A nanobody against the PRC barrel domain of RimM

The target is the PRC barrel domain of the ribosome maturation factor RimM from Bordetella pertussis. Its site combines strands and loops, with nonpolar side chains set among acidic ones.

Target sequence: DDEYYWVDLIGCALYSDADGEPRLLGVVDEVFDNGAHAVLKVLRQQIQPGQPGPVPLLDPKGRPLEELVPFVRAHIRHVDLAARRIDSDWPLDY

Starting nanobody: QLQLVESGGGLVQAGGSMRLSCAASGFAFDDILGWHRQAPGKQRELVAKIVLDVAEYDDSVKGRFTISRDNTKNTVYLQMNSLKVEDTAVYYCAAVGHRGDDRGKYWGQGTQVTVSS

Here is the predicted structure of the unmutated complex.
């Protein structure tokens, strides 16, 4: 049912094209379901040259930077579970 | 037209409570609404945000502040309890619009909160 579907989103890389070309926003860490809609908790990540993979972004206090992203059709362009990827138009800044 | 209008700020003694309100005209139900604050000489920092009944808080205010949204009035509130002098700042209502030409960050004009010892 719906709960199994949301669990499948955990671990997907979320991308944003709000600034033009799709850029990595981060990885889905948790999904909150309020009964009508899901909200993704995304741990922010960034591609850094010379690193084997994305590195976490940290807040000024050294904690993992988190974003809340509504999982709604207005903002979610495409979900590719085989590739573990979600495409969105969610802005990179708040 | 998208608008954010804050109210409720003022002077309060440490240990006291205050509620800020923000009329958030024109924003969609799934937009992020929130509160930021800026103390003199410091950078603006996130206090709390809410989307679809999911709230997140800065660690410095957890347990003391509560953000809520009344969708019928399109108003977001910040209930501030157990106020400390270090909570003194201009508090800004903030929103992220995510739809069409209204996409972007929006800010209110700010409301001063002063916590006296």
């Amino acid at each position: 049912d719906d709960e199994y579907y949301w669990v499948d989103l955990i671990g997907c890389a979320l991308y944003s094209d709000a600034d033009g070309e799709p850029r990595l926003l981060g990885v889905v860490d948790e999904v909150f379901d309020n009964g009508a809609h899901a909200v993704l908790k995304v741990l922010r990540q960034q591609i850094q040259p010379g690193q084997p993979g994305p590195v976490p972004l940290l807040d000024p206090k050294g904690r993992p930077l988190e974003e809340l992203v509504p999982f709604v059709r207005a903002h979610i362009r495409h979900v590719d579970l085989a590739a573990r990827r979600i495409d969105s138009d969610w802005p990179l800044d708040y | 037209q998208l608008q954010l209008v804050e109210s409720g700020g003022g002077l309060v003694q440490a240990g006291g409570s205050m509620r800020l309100s923000c009329a958030a005209s024109g924003f969609a139900f799934d937009d992020i609404l929130g509160w930021h604050r800026q103390a003199p000489g410091k950078q603006r920092e996130l206090v709390a945000k809410i989307v679809l009944d999911v709230a997140e808080y800065d660690d410095s205010v957890k347990g003391r502040f509560t953000i809520s949204r009344d969708n019928t009035k399109n108003t977001v509130y910040l209930q501030m309890n157990s106020l400390k002098v270090e909570d003194t700042a201009v508090y800004y209502c903030a929103a992220v619009g995510h739809r069409g030409d209204d996409r972007g960050k929006y800010w209110g004009q700010g409301t001063q909160v002063t916590v006296s010892s």

Numbering is sequential along each chain, with no antibody scheme. Initially, the binder's CDR2 covers target Val39, Leu68 and Pro70, while CDR1 and CDR3 meet around target Trp90, Pro91 and Tyr94. Nothing here is measured: structures and effects on binding are all computed. Each round mutates the baseline, the best design so far.

In round one, binding to the target under I32L+L33M is predicted to improve, and the pair enters the baseline. In CDR1, Leu32 keeps isoleucine's contacts with target Trp90 and Tyr94 and adds Pro91, while residue 33 still only grazes Tyr94. The binder shifts, bringing its Asp30 against target Ala74 and His75. Leucine's shape may fit better, although the two mutations are not separated.

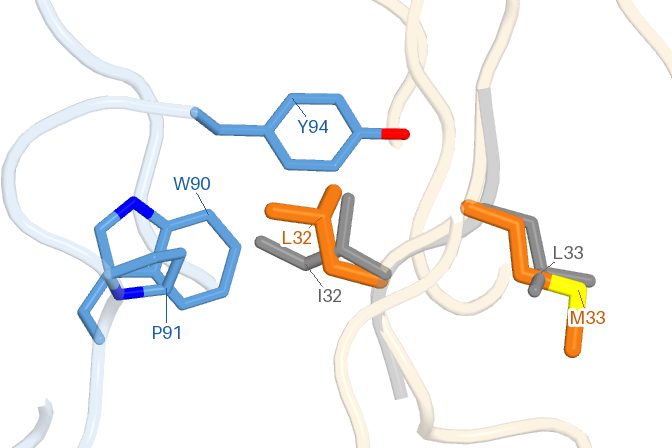
I32L+L33M beside target Trp90, Pro91 and Tyr94, with old side chains gray, new ones orange and target residues blue. Here and below, any dashes link polar atoms that lie close in one sampled model; the description keeps to bonds found in a majority of the models.

With A94M, the modelled association seems to deteriorate. The binder's Ala94, in CDR3, lies against target Tyr94 and hydrogen-bonds to it through the backbone. Methionine keeps no lasting contact, and the binder moves, losing its Asp30 contacts. The longer side chain probably lacks room.

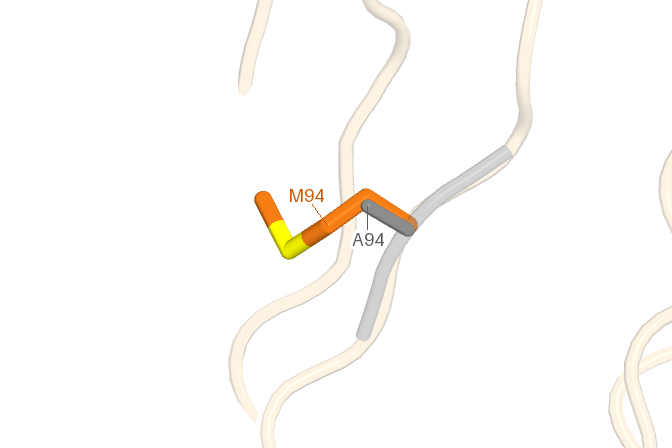
A94M, with no target residue near enough to be drawn.

The predicted effect of L32A on binding is unfavorable. Alanine still touches target Trp90 but gives up Pro91 and Tyr94, and in the shifted complex binder Gly34 loses its backbone hydrogen bond to target Tyr94. A larger nonpolar side chain appears necessary to span the three rings.

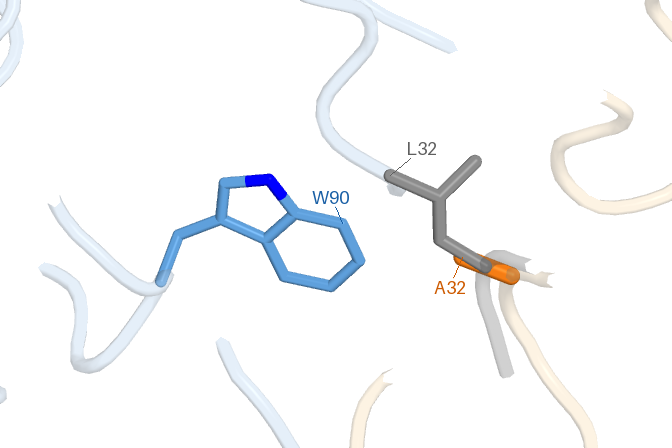
L32A beside target Trp90.

V96Y, in CDR3, is computed to be an affinity-reducing change. Valine rests on target Pro91 and Tyr94, whereas tyrosine keeps Pro91 and exchanges Tyr94 for Ala18. The compact valine plausibly nestles against the target's aromatic ring in a way that the bulkier residue cannot.

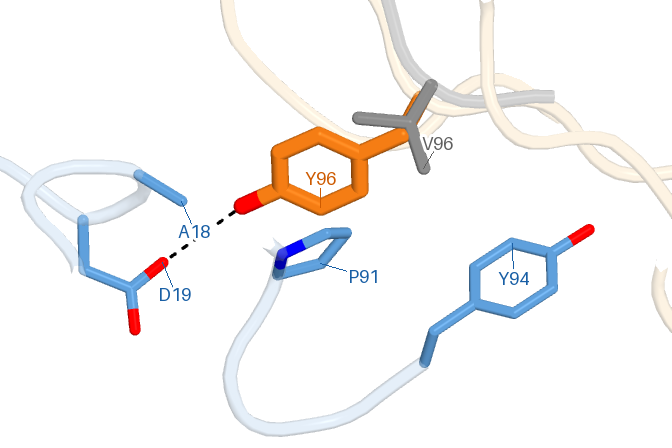
V96Y among target Ala18, Asp19, Pro91 and Tyr94.

Under E56Q, predicted binding is improved, and the mutation joins the baseline. In CDR2, Glu56 touches target Leu68 and hydrogen-bonds to its backbone, but sits near the like charge of target Glu67. Glutamine retains both Leu68 interactions and adds a hydrogen bond to the backbone of target Glu66. The neutral amide likely relieves repulsion while supplying a donor that the carboxylate lacks.

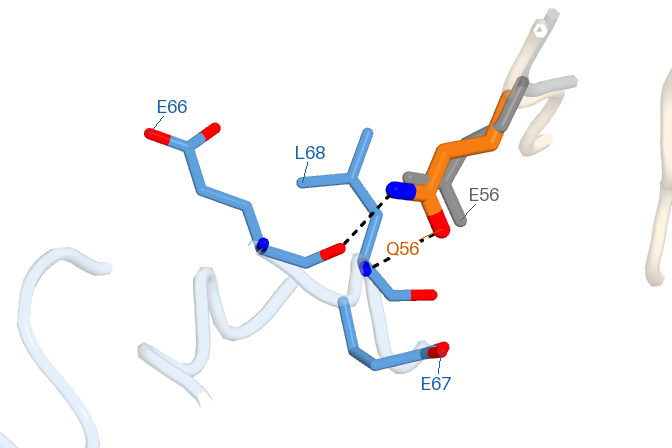
E56Q beside target Glu66, Glu67 and Leu68.

With D30L+L52T, the computed association deteriorates sharply. In CDR1, Leu30 loses aspartate's packing against target Ala74 and its backbone hydrogen bond to His75. In CDR2, Thr52 trades leucine's contacts with target His37, Pro70 and Val72 for a hydrogen bond to Asn34. Binder Gln56 also loses its hydrogen bonds. The new polar contact seems poor compensation, but either mutation could be responsible.

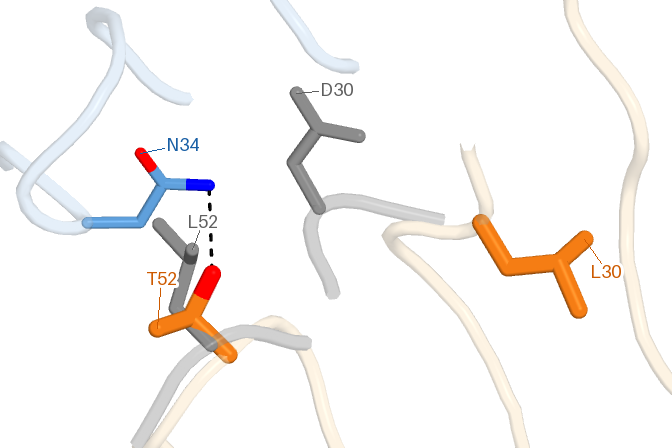
D30L+L52T, shown with target Asn34.

For H98Q+R103F, both in CDR3, the expected effect on binding is strongly unfavorable. Gln98 gives up histidine's contact with target His75. Phe103 forfeits arginine's salt bridge and hydrogen bond to target Asp17, settling instead against His75, Asp89, Trp90 and Pro91. The binder shifts and loses CDR1 contacts, suggesting that the new packing comes at the expense of the existing fit.

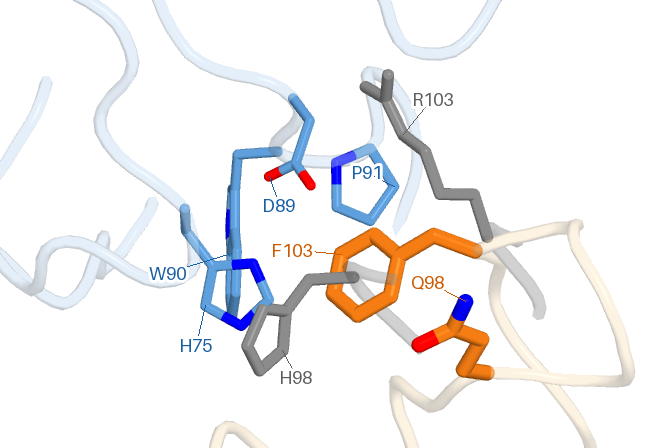
H98Q+R103F with target His75, Asp89, Trp90 and Pro91.

G97N+K105I, also in CDR3, is predicted to enhance affinity and is carried into the baseline. Ile105 drops lysine's hydrogen bond to the backbone of target Asp93 but stays against Tyr94. Residue 97 makes no stable target contact in either form, yet neighboring His98 gains packing and hydrogen bonds with target Asp89. Isoleucine may suit the aromatic surface, or asparagine may reshape the loop; their shares are unresolved.

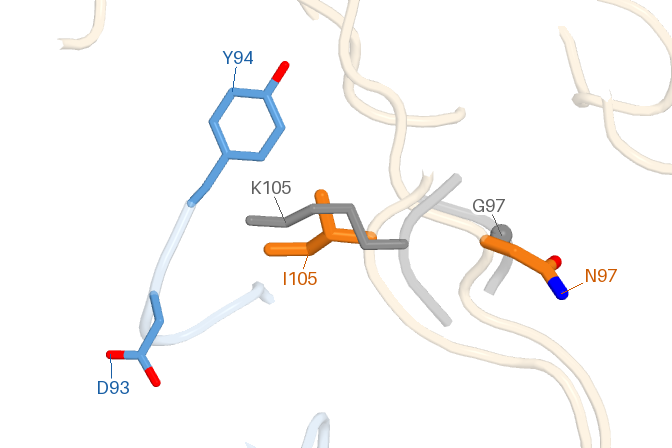
G97N+K105I, shown with target Asp93 and Tyr94.

Binding under L32V+D53N is predicted to be severely impaired. The shorter Val32 reaches only target Trp90, as alanine does. In CDR2, Asp53 hydrogen-bonds to target Asn34 and His37, and asparagine holds neither. The binder also shifts, breaking backbone hydrogen bonds at its Asp30 and Gly34. Both lost reach and lost polar pairing may contribute.

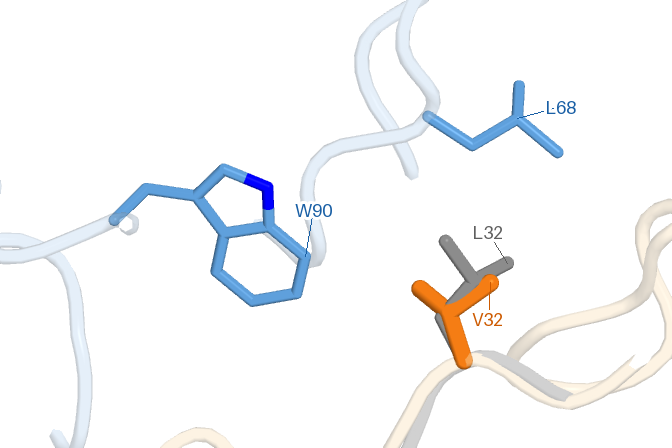
L32V with target Leu68 and Trp90.

With D30F, the modelled association seems to weaken greatly. Phenylalanine finds no steady partner, and this position's contacts with target Ala74 and His75 disappear. Binder Asp31 takes up His75 without rescuing the design. Because the lost hydrogen bond uses the binder's backbone, aspartate may serve to support a local conformation that neither phenylalanine nor leucine maintains.

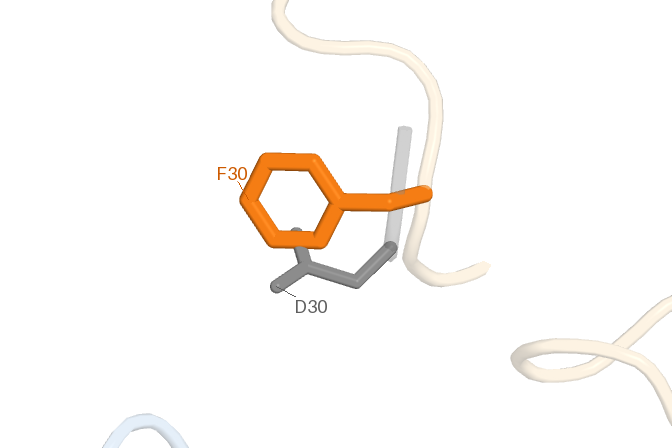
D30F, with no target residue within drawing distance.

The computed effect of A55S+I105V on binding is essentially null, and the baseline is unchanged. Residue 55, in CDR2, only brushes target Leu68 as either alanine or serine. Val105 preserves the packing against target Tyr94, so a slightly smaller branched side chain appears sufficient.

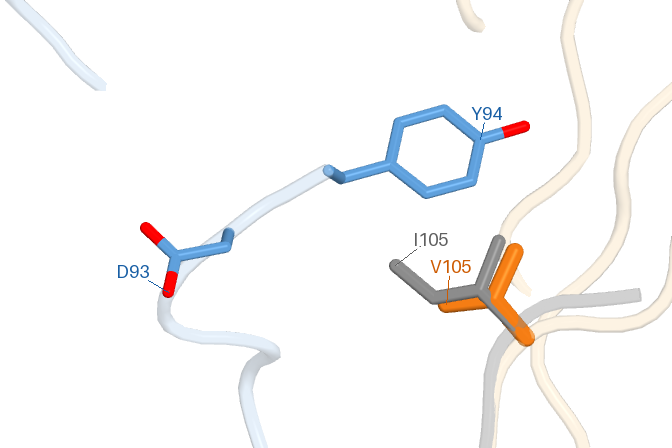
I105V beside target Asp93 and Tyr94.

D53G+Q56E is predicted to reduce affinity greatly. Gly53 loses the hydrogen bonds to target Asn34 and His37. Glu56 restores the negative charge near target Glu67 and loses the bond to the Glu66 backbone. Since this reverses the favorable E56Q, position 56 probably explains some of the decline, while the cost of removing Asp53 is not isolated.

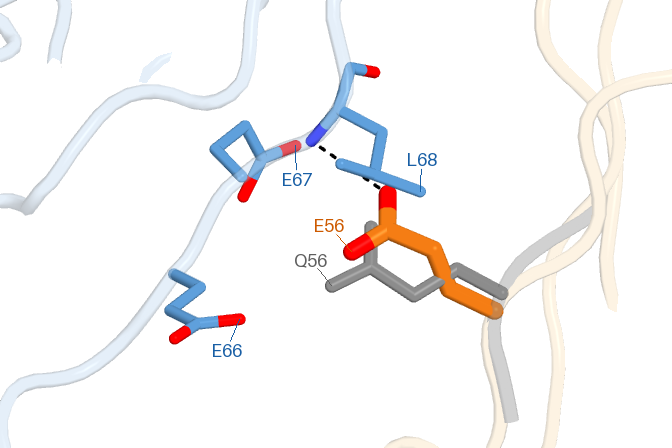
Q56E beside target Glu66, Glu67 and Leu68.

Under L32Q+H98N, modelled binding is heavily impaired. Gln32 still touches target Trp90, Pro91 and Tyr94, but places a polar amide against largely nonpolar rings, which may carry a desolvation cost. Asn98 retains packing and a hydrogen bond with target Asp89, yet loses the bond to its backbone and the contact with His75. Either change could account for the result.

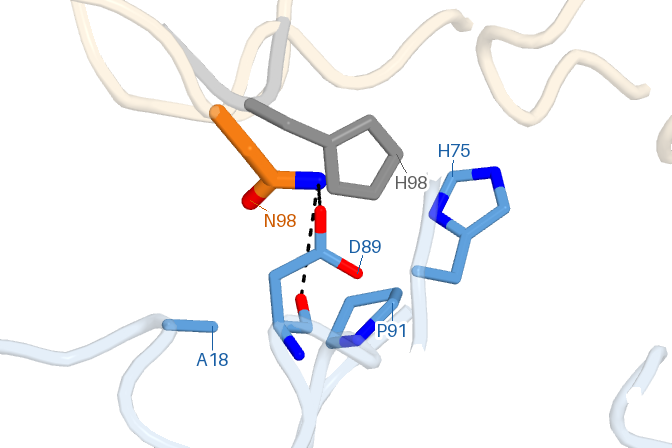
H98N among target Ala18, His75, Asp89 and Pro91.

With Q56D+I105A, the predicted association worsens markedly. Asp56 loses glutamine's hydrogen bonds and packing and brings a negative charge near target Glu66. Ala105 scarcely reaches target Tyr94, and binder His98 loses part of its hold on target Asp89. Repulsion at one position and too little bulk at the other are both plausible causes.

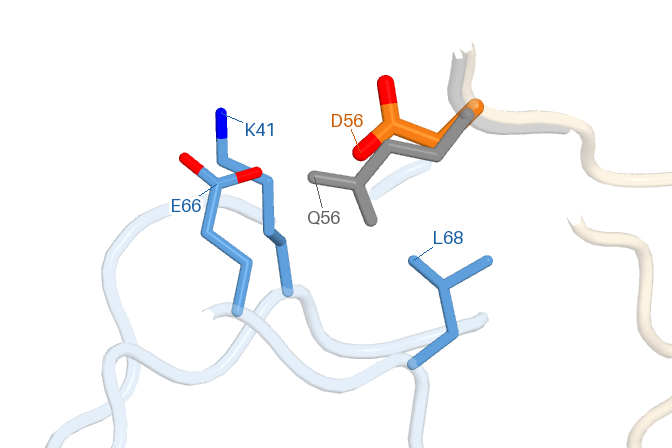
Q56D with target Lys41, Glu66 and Leu68.

The expected effect of V51Y on binding is strongly unfavorable. In CDR2, tyrosine keeps valine's contacts with target Pro70 and Trp90, adds Val72 and His75, and hydrogen-bonds to the latter. However, binder Asp30 loses target Ala74 and His75, and binder Leu52 loses target Val72. The large ring appears to win its contacts by displacing its neighbors.

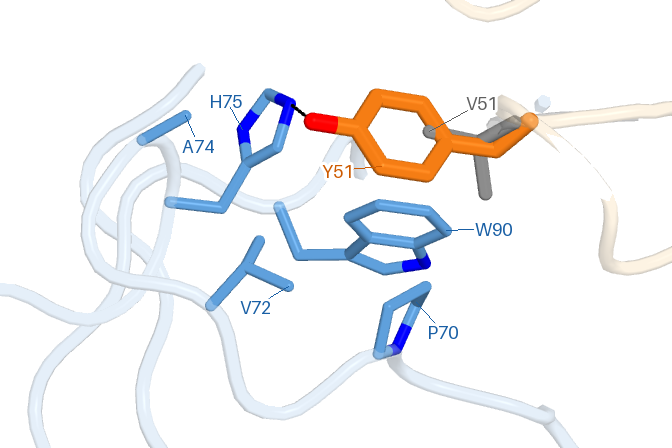
V51Y among target Pro70, Val72, Ala74, His75 and Trp90.

G34L+R103S is computed to be a strongly affinity-reducing change. In CDR1, Leu34 presses against target Tyr94 in place of glycine's backbone hydrogen bond. That tyrosine also loses its contact with binder His36 and its hydrogen bond with binder Ala94, suggesting crowding. Ser103 removes a like charge near target Arg77 but surrenders the hydrogen bond to the Asp17 backbone, so it may share responsibility.

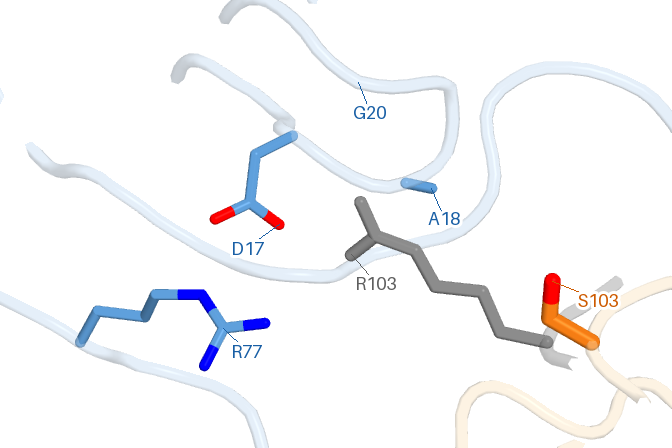
R103S with target Asp17, Ala18, Gly20 and Arg77.

The best design overall carries I32L+L33M+E56Q+G97N+K105I. It is predicted to bind far better than the starting nanobody, and its interface is modelled with confidence.

Final sequence: QLQLVESGGGLVQAGGSMRLSCAASGFAFDDLMGWHRQAPGKQRELVAKIVLDVAQYDDSVKGRFTISRDNTKNTVYLQMNSLKVEDTAVYYCAAVNHRGDDRGIYWGQGTQVTVSS

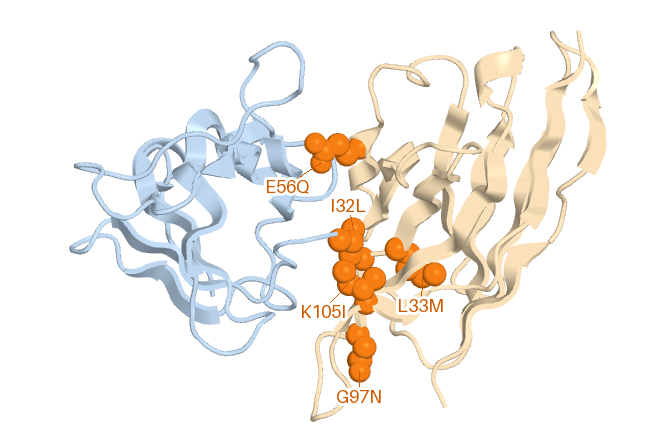
The final complex, with the target pale blue, the binder pale orange and side chains that differ from the start as orange spheres.

The predictions favor a binder that surrounds target Trp90, Pro91 and Tyr94 with moderately sized aliphatic side chains: leucine at 32, valine at 96, and isoleucine or valine at 105. Small residues at binder positions 34 and 94 appear to leave room for backbone hydrogen bonds to the target's Tyr94, while binder Val51 and Leu52 cover the surface around target Pro70 and Val72.

Among polar contacts, they favor a neutral glutamine at binder position 56 beside target Glu66 and Glu67, and aspartate at 30 beside target His75. Binder Asp53, His98 and Arg103 also seem worth keeping, although the evidence comes only from paired mutations. The changes to avoid are negative charge at 56, shorter or polar residues at 32, hydrophobic replacements at 30, and added bulk at 51, 94, 96 and probably 34, even when that bulk makes new contacts.